# Side-chain substitutions in a minibinder against MraZ

The target was the transcriptional regulator MraZ from an Alphaproteobacteria bacterium.

Target sequence: MALFTSTHLNRLDKKGRVSVPALWRLGLAKNSFNGIVVLPSYRARAIEGCGYDRLERLNELLQTPGAMSDTARGHAEAMMAKVETLQFDTEGRVVLPRSLSEYAGIAGEALFVGLGPIFEIWEPGGHGRHYSSAEERARTDQPSLRDIGLMGPKT

Starting binder: MTKEEKLEIGMEAIEEFLEFSGENGKKELTEEELVIIYMAMYLRGLADEEFTYKEFKEAYKEYKKEK

Computed backbone of the complex, before any changes:
């Protein structure tokens, strides 16, 4: 699967197009779909994204006989219909659907945050506020072994 | 990925979903909520490619015991 690293600040044009980072597009080039997969975040007012290969693998798991009840499969189909697949244009841009940009509060600029196997797309101020709140909560709790040693920040 | 790691990741995904929705401490989730959390967690890449919905349902059972 593709690997997404670094943080990139890119502008939206008036048509809602935004460049996807070139190194991320290079890693996605082997996929059967030339683009990205995006959905609204359940953790924040942001967009979560991945490569098409991850969506294909999820679908294979969901289609395995006995994987889900009929009721659960109906919900999975409903969610699959909400996942957006965004094709790159010849310049490596995608059109952000208005529903997603409005959900994330994205207007003029979008912050692309690589997290390894996936990425996020944020309104830049919202990203700062979200991680400031998480840091404040972490500072008021006792540090875990995760906070002290196993999750050391990258320079 | 071990069974214990899958349980931890699944329970964390449930907790994050509930925190975002303002429903911290909710014990009973609908099948729809569980499917949404599982698919979003999977697409978020927090688990390996082999993490099934059945295994996520085991994390939900463990989540309920701890609450």
């Amino acid at each position: 699967m593709a690997l997404f690293t670094s943080t990139h600040l890119n502008r939206l044009d008036k048509k809602g197009r935004v460049s996807v980072p070139a190194l991320w597009r290079l890693g996605l080039a082997k996929n059967s779909f030339n683009g990205i997969v995006v959905l609204p975040s359940y953790r924040a007012r942001a967009i979560e994204g991945c490569g098409y290969d991850r969506l294909e693998r999820l679908n294979e798991l969901l289609q395995t006989p006995g994987a889900m009840s009929d009721t659960a499969r109906g919900h999975a189909e409903a969610m699959m219909a909400k996942v957006e697949t965004l094709q790159f244009d010849t310049e490596g841009r995608v059109v952000l659907p208005r529903s997603l940009s409005e959900y994330a509060g994205i207007a003029g600029e979008a912050l692309f945050v690589g997290l390894g196997p996936i990425f996020e797309i944020w309104e830049p101020g919202g990203h700062g506020r979200h991680y400031s709140s998480a840091e404040e909560r972490a500072r008021t709790d006792q540090p875990s072994l995760r906070d002290i040693g196993l999750m050391g920040p990258k320079t | 990925m071990t069974k214990e790691e899958k349980l931890e990741i699944g329970m964390e995904a449930i907790e994050e979903f509930l925190e975002f929705s303002g429903e911290n401490g909710k014990k009973e989730l609908t099948e729809e909520e569980l499917v949404i959390i599982y698919m979003a967690m999977y697409l978020r890449g927090l688990a390996d490619e082999e993490f099934t919905y059945k295994e996520f349902k085991e994390a939900y059972k463990e989540y309920k015991k701890e609450k």

All structures and binding outcomes here were computed rather than measured, so experiments might show something different.

## 1. p.Met39Phe and p.Arg44Phe

My reading of the prediction was that p.Met39Phe with p.Arg44Phe strengthened binding. Both sat in binder helix 2. Phe39 kept methionine's hydrophobic partners, target Leu58, Leu62, Ala76, Met79 and Met80. Binder Arg44 had formed a salt bridge with target Glu48, but also lay near the positive charge of target Arg43. Phe44 instead rested against target Leu39, Glu48, Gly49 and Cys50, and its backbone hydrogen-bonded to Arg43.

Fuller hydrophobic packing and relief of charge repulsion were both plausible reasons, though neither substitution could take the credit alone. Both were carried forward.

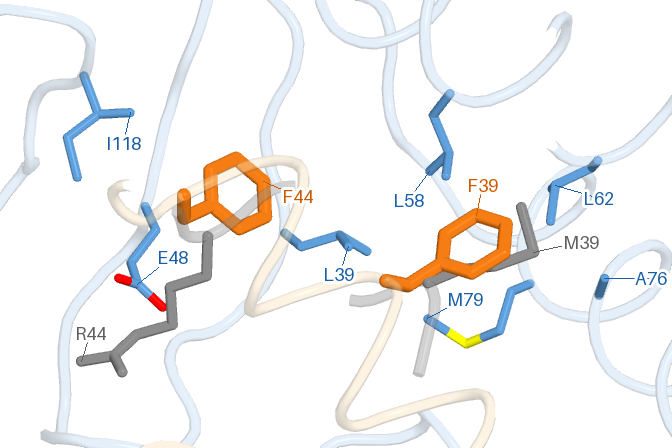
Substitutions p.Met39Phe and p.Arg44Phe, with old side chains gray, new ones orange, and target Leu39, Glu48, Leu58 and Met79 among the residues in blue. Here and below, any dashes link polar atoms that lie close in one sampled model; the text follows the consensus of the predictions, so the two can differ.

## 2. p.Glu19Leu and p.Thr52Gln

Relative to the best design so far, p.Glu19Leu with p.Thr52Gln was predicted to bind worse. Glu19 in binder helix 1 had no consistent partner, and leucine only grazed target Arg139. Binder loop position 52 brushed target Leu61 before and after. Neither substitution added much locally, while the salt bridge from binder Glu16 to target Arg43 disappeared. The contacts gave no clear cause, and the pair was dropped.

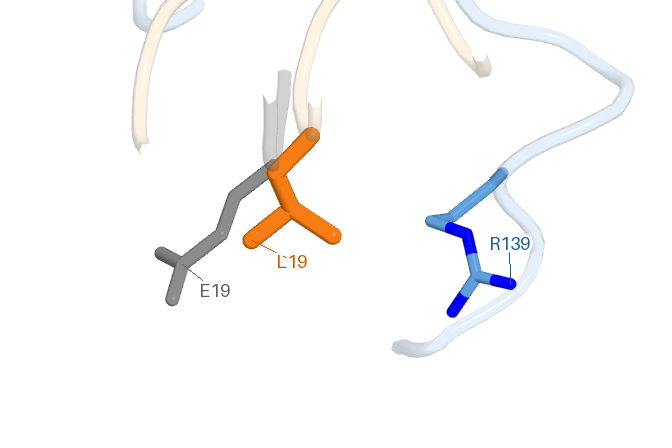
Substitution p.Glu19Leu, shown with target Arg139.

## 3. p.Glu32Ser and p.Glu49Gln

In the variant with p.Glu32Ser and p.Glu49Gln, predicted recognition of the target was about equal to that of the best design so far. In binder helix 2, Ser32 still met target His75 but gave up glutamate's contacts with Met151 and Gly152. Binder loop residue 49 moved from target Arg57 to Arg54. The binder's Glu16 salt bridge was lost again, this time without an evident net cost. Neither substitution was kept.

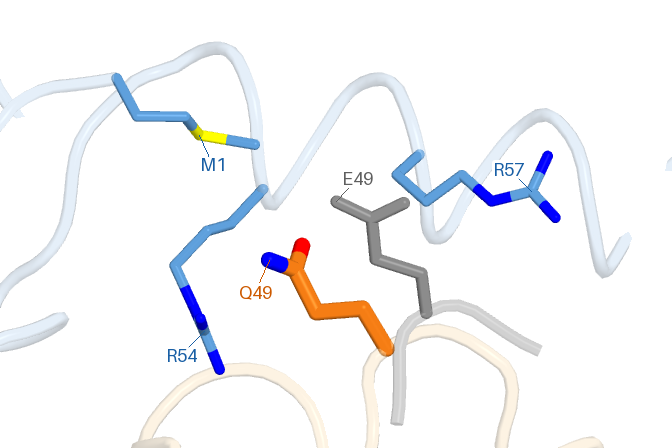
Substitution p.Glu49Gln, with target Met1, Arg54 and Arg57.

## 4. p.Glu16Leu

Going by the model, p.Glu16Leu weakened binding greatly. Glu16 in binder helix 1 had lain against target Arg43 and paired with its charge, whereas leucine found no lasting contact. Backbone hydrogen bonds from binder Leu43 and Phe44 also vanished. Since variant 3 had tolerated losing the salt bridge, I suspected that this wider loosening mattered more than the charge pair alone. Glu16 stayed.

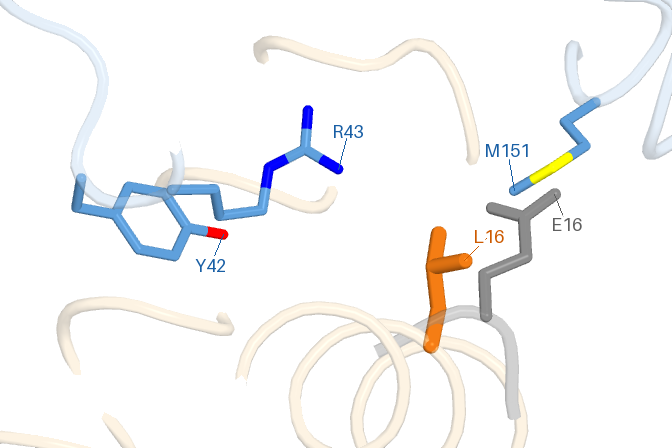
Substitution p.Glu16Leu, with target Tyr42, Arg43 and Met151.

## 5. p.Leu43Ala

Compared with the best design so far, p.Leu43Ala was expected to bind far worse. Leu43 in binder helix 2 had nestled among target Cys50, Arg54, Leu55 and Leu58. Alanine made only glancing contact with target Leu39 and Ile118, and the neighboring binder Phe44 lost its backbone hydrogen bond. A methyl group was probably too short to fill this largely hydrophobic recess, and leucine was retained.

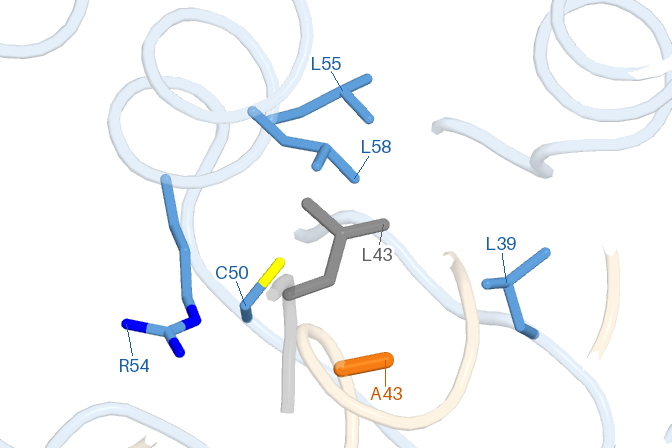
Substitution p.Leu43Ala, with target Leu39, Cys50, Arg54, Leu55 and Leu58.

## 6. p.Glu32Val and p.Tyr53Met

With p.Glu32Val and p.Tyr53Met, computed recognition was far poorer than in the best design so far. Binder Glu32 had contacted target His75, Met151 and Gly152, while Tyr53 in binder helix 3 had covered target Met68 and Ala72. The variant could not be placed reliably on the target, leaving no new contacts to interpret. Valine's modest helix propensity or the missing aromatic ring could have contributed. Both substitutions were discarded.

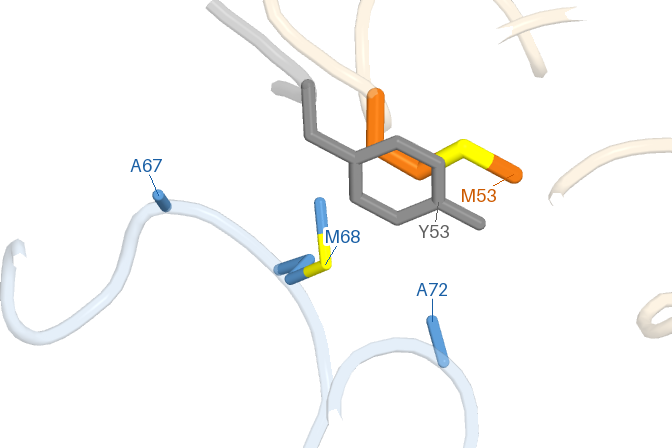
Substitution p.Tyr53Met, with target Ala67, Met68 and Ala72.

## 7. p.Tyr53Glu

The prediction suggested that p.Tyr53Glu weakened binding sharply. Glutamate still reached target Met68 but no longer Ala72, and binder Tyr38 came away from target Leu58. Binder Leu43 and Phe44 also lost backbone hydrogen bonds. The nonpolar patch around target Met68 seemed to suit a broad ring better than a smaller, charged side chain, and Tyr53 remained.

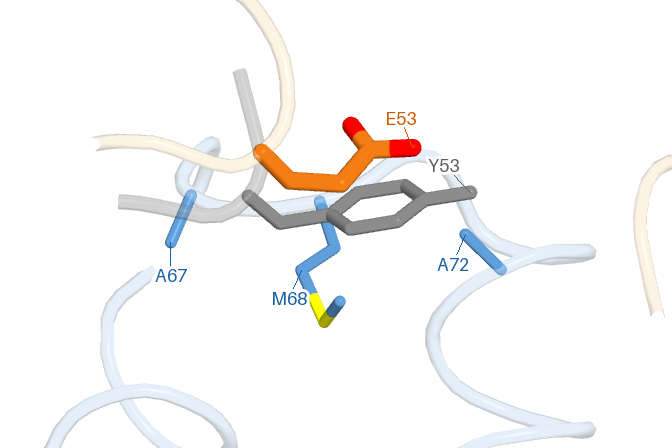
Substitution p.Tyr53Glu, with target Ala67, Met68 and Ala72.

## 8. p.Phe20Asn and p.Leu43Met

Against the best design so far, p.Phe20Asn with p.Leu43Met was modelled as binding worse. Phe20 in binder helix 1 had lain across target Tyr42, Arg43 and Ala44. Asparagine left that loop and hydrogen-bonded to the backbone of target Pro143 and Leu145. Binder Met43 kept target Leu55 and Leu58 but lost leucine's contacts with Cys50 and Arg54. The new polar bonds apparently did not repay the lost packing, though the blame could not be divided. Neither was kept.

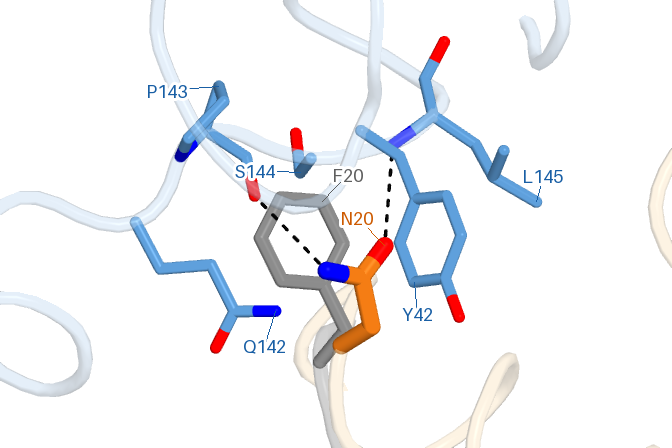
Substitution p.Phe20Asn, with the old binder laid onto the new pose and target Tyr42, Pro143, Ser144 and Leu145 shown.

## 9. p.Ser21Pro

In the p.Ser21Pro variant, predicted recognition fell far below that of the best design so far. Ser21 in binder helix 1 had only skimmed target Gln142 and Pro143, and proline had no stable partner. More tellingly, the adjacent binder Phe20 lost target Arg43 and Ala44. Proline lacks the amide hydrogen used in helical bonding, so it may have distorted the helix and displaced that ring. Serine stayed.

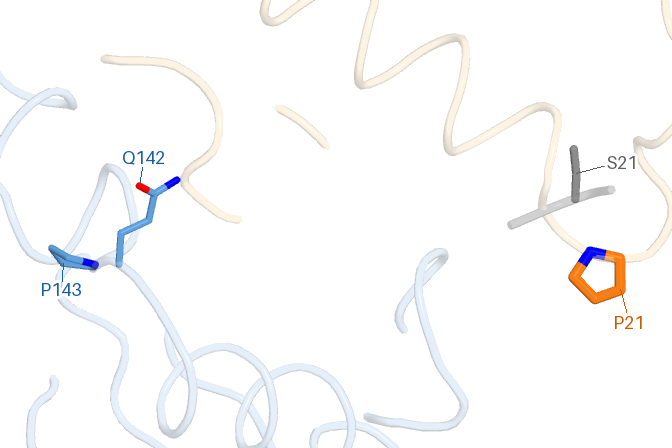
Substitution p.Ser21Pro, with target Gln142 and Pro143.

## 10. p.Phe20Trp and p.Phe44Tyr

My take from the model was that p.Phe20Trp with p.Phe44Tyr weakened binding. Binder Trp20 stayed on target Tyr42, bonded to its backbone and reached Leu145 and Ile148, but left Arg43 and Ala44. Binder Tyr44 hydrogen-bonded to the backbone of target Pro40 and Tyr42 while giving up Gly49 and Cys50. Polar groups must shed water to form such bonds, so these may have offered little in return for the original fit. The pair was not adopted.

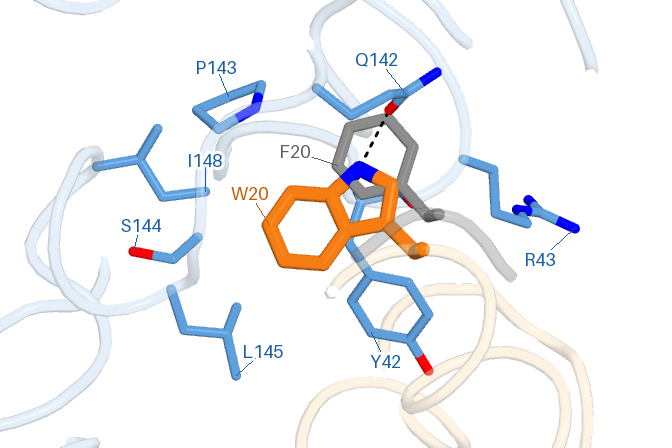
Substitution p.Phe20Trp, with target Tyr42, Arg43, Leu145 and Ile148.

## 11. p.Glu16Pro

Relative to the best design so far, p.Glu16Pro was predicted to bind worse. Proline touched target Gln142 in place of Arg43, so the salt bridge was gone, and binder Lys54 lost target Gly66 and Ala67. As with leucine here, removing glutamate came with losses elsewhere in the interface. The contacts did not explain why proline, usually disruptive in a helix, cost less than leucine. Glu16 was retained.

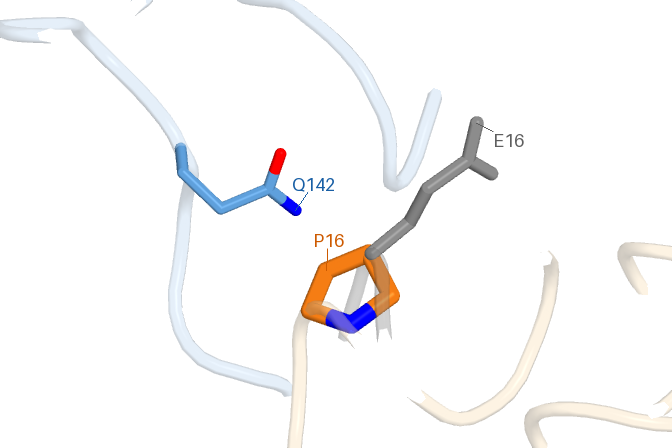
Substitution p.Glu16Pro and target Gln142, with the old binder laid onto the new pose.

## 12. p.Ile36Leu

In the p.Ile36Leu variant, modelled recognition was poorer than in the best design so far. Ile36 in binder helix 2 had contacted target Met79, Leu145, Leu150 and Met151, and leucine kept only Met79. Binder Phe39 also traded target Ala76 for Val83. Isoleucine and leucine are equal in size but branch at different carbons, so shape was the likely issue. Isoleucine stayed.

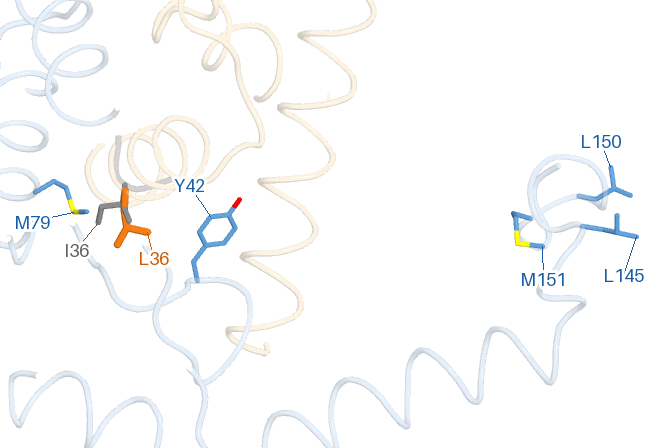
Substitution p.Ile36Leu, with target Met79, Leu145, Leu150 and Met151.

## 13. p.Gly45Ala

By the prediction, p.Gly45Ala weakened binding severely. Gly45, in the loop after binder helix 2, had made a backbone hydrogen bond to target Arg54. With alanine, no trustworthy bound arrangement emerged. Glycine can adopt backbone angles that strain other residues, and this turn may have needed them, although there were no new contacts to check that against. Glycine was kept.

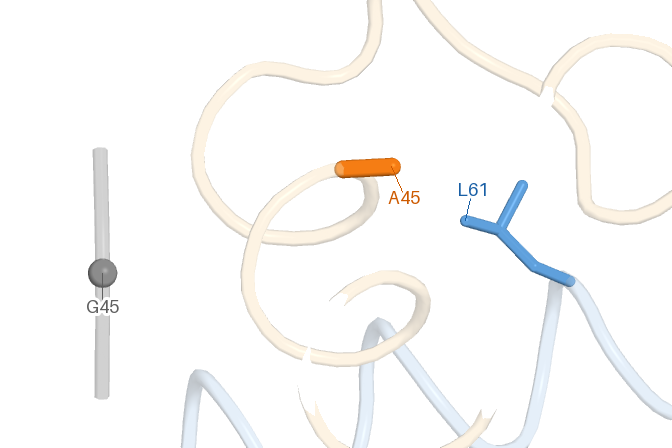
Substitution p.Gly45Ala and target Leu61, with the variant laid onto the earlier design's pose.

## 14. p.Phe20Val

Next to the best design so far, p.Phe20Val was expected to bind worse. Valine held on to target Tyr42 but lost Arg43, Ala44 and Pro143, and binder Leu43 slipped off target Cys50. Hydrophobicity alone seemed insufficient. Asparagine and tryptophan had also missed Arg43 and Ala44 in their paired variants, suggesting that phenylalanine's particular outline matched this target loop. Phe20 remained.

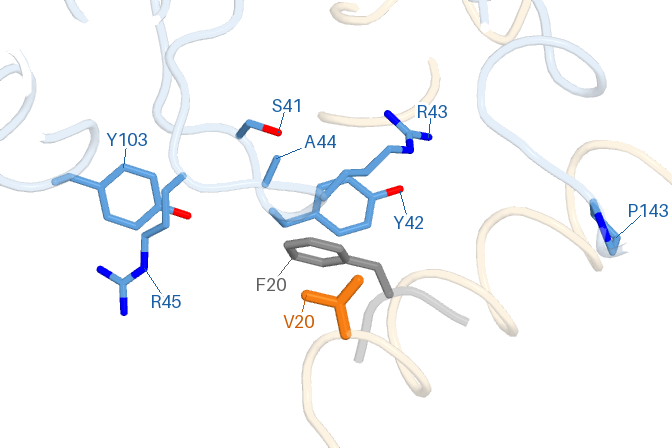
Substitution p.Phe20Val, with target Tyr42, Arg43, Ala44 and Pro143.

## 15. p.Tyr53Arg

With p.Tyr53Arg, computed recognition was far poorer than in the best design so far. Tyrosine had rested on target Met68 and Ala72, whereas the arginine variant had no dependable placement. Methionine, glutamate and arginine had now all appeared here in variants that fared much worse, the latter two as lone substitutions. I inferred that losing the ring mattered more than the sign of any added charge. Tyr53 stayed.

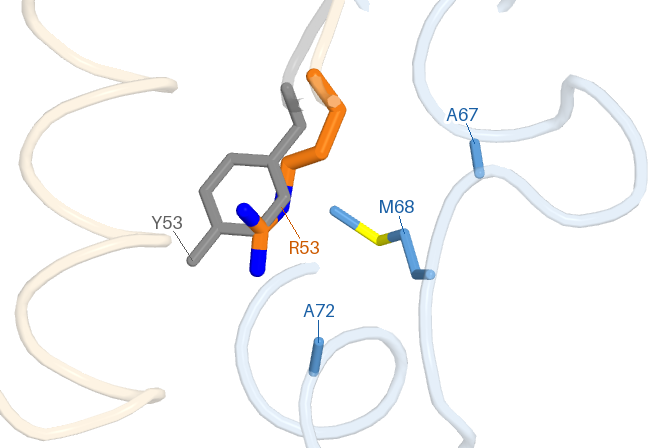
Substitution p.Tyr53Arg, with target Ala67, Met68 and Ala72.

## 16. p.Ala40Glu

My reading of the model was that p.Ala40Glu strengthened binding. Like alanine, Glu40 in binder helix 2 leaned on target Tyr42, but it also brought a negative charge near target Glu48. Binder Glu16 stopped packing against target Arg43 while keeping their salt bridge. The longer side chain might have covered the tyrosine better, but the contacts did not really explain the gain. The substitution was carried forward alongside Phe39 and Phe44.

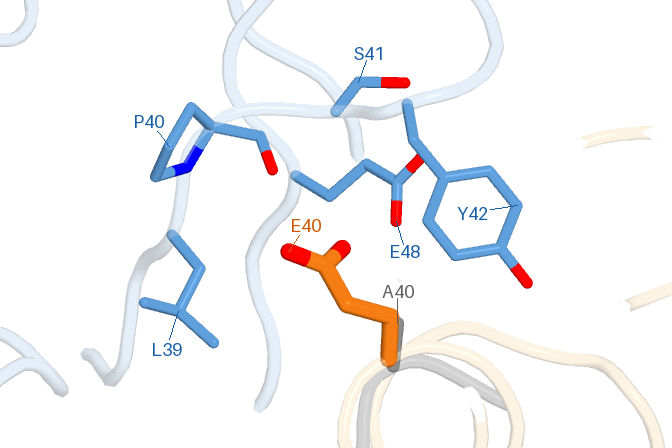
Substitution p.Ala40Glu, with target Leu39, Pro40, Ser41, Tyr42 and Glu48.

## 17. p.Phe44Tyr and p.Glu49Arg

Relative to the best design so far, now carrying Glu40, p.Phe44Tyr with p.Glu49Arg was predicted to bind far worse. Binder Phe44 had sat against target Val38, Leu39, Glu48, Gly49 and Cys50, but tyrosine moved to Arg43, Leu115 and Ile118. At binder position 49, a salt bridge with target Arg57 became a meeting of positive charges. The binder shifted, and its Phe20 and Tyr38 lost packing. The hydroxyl, the charge reversal or both could have been responsible, and both were dropped.

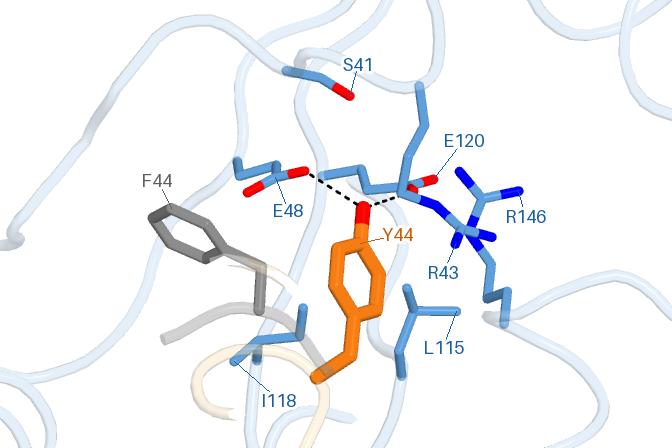
Substitution p.Phe44Tyr, with target Arg43, Glu48, Leu115 and Ile118.

## 18. p.Phe17Glu

In the p.Phe17Glu variant, predicted recognition was poorer than in the best design so far. Position 17 in binder helix 1 touched target Tyr42 with either side chain, but a carboxylate was probably a poorer partner for that ring than another aromatic. Farther away, binder Gly45 and Lys54 lost their hydrogen bonds to target Arg54 and Gly66, respectively. Phe17 was retained.

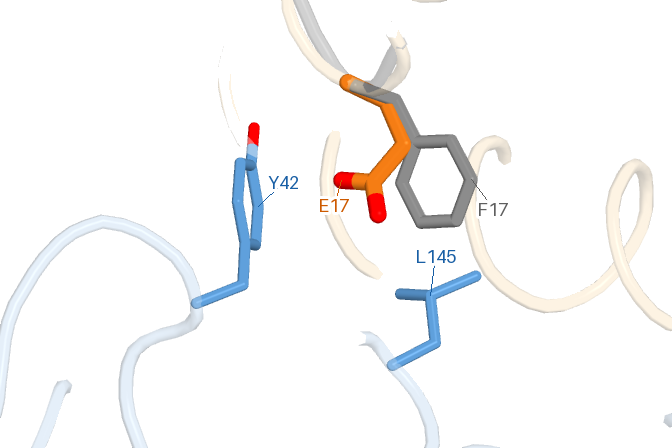
Substitution p.Phe17Glu and target Tyr42 and Leu145, with the old binder laid onto the new pose.

## The final design and what the predictions favor

The best design overall carried p.Met39Phe, p.Ala40Glu and p.Arg44Phe. It was predicted to bind better than the starting binder, and its interface was modelled with confidence.

Final sequence: MTKEEKLEIGMEAIEEFLEFSGENGKKELTEEELVIIYFEMYLFGLADEEFTYKEFKEAYKEYKKEK

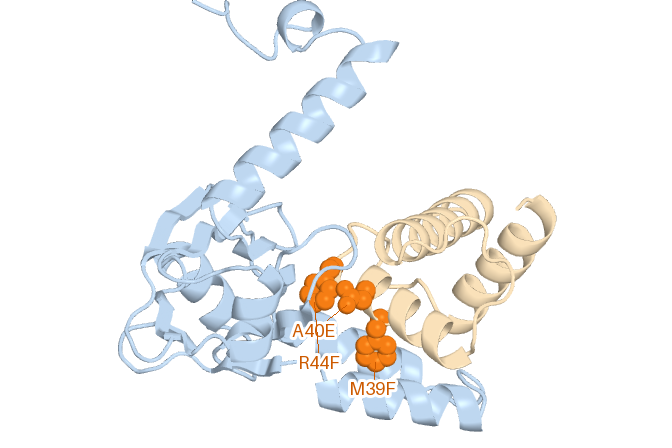
The whole final complex, with the target pale blue, the binder pale orange and side chains that differ from the start as orange spheres.

The predictions favor a closely fitted hydrophobic face on binder helix 2. That means Phe39 against target Leu58, Leu62, Ala76, Met79 and Met80, leucine at 43 between target Cys50 and Leu58, and isoleucine at 36 on target Met79. Phe44 covers the target strands around Leu39 and Cys50, although its benefit was seen only together with Phe39. Glutamate is preferred to alanine at binder position 40, for unclear reasons.

On either side, they favor aromatic rings: binder Phe17 and Phe20 on the target's Tyr42 loop, and binder Tyr53 on target Met68 and Ala72. Acidic residues at binder positions 16 and 49 complement target Arg43 and Arg57, though glutamine at 49 was tolerated alongside Ser32. Binder position 45 is best left as glycine.

The predictions argue against proline in binder helix 1, shrinking the side chains at 20 or 43, and putting a charge at 17 or 53. Tyrosine at 44 and arginine at 49 also look unfavorable, though they appeared only in paired substitutions. Variants that traded established packing for new hydrogen bonds were predicted to bind worse, so the fit of these nonpolar side chains is the first thing to preserve.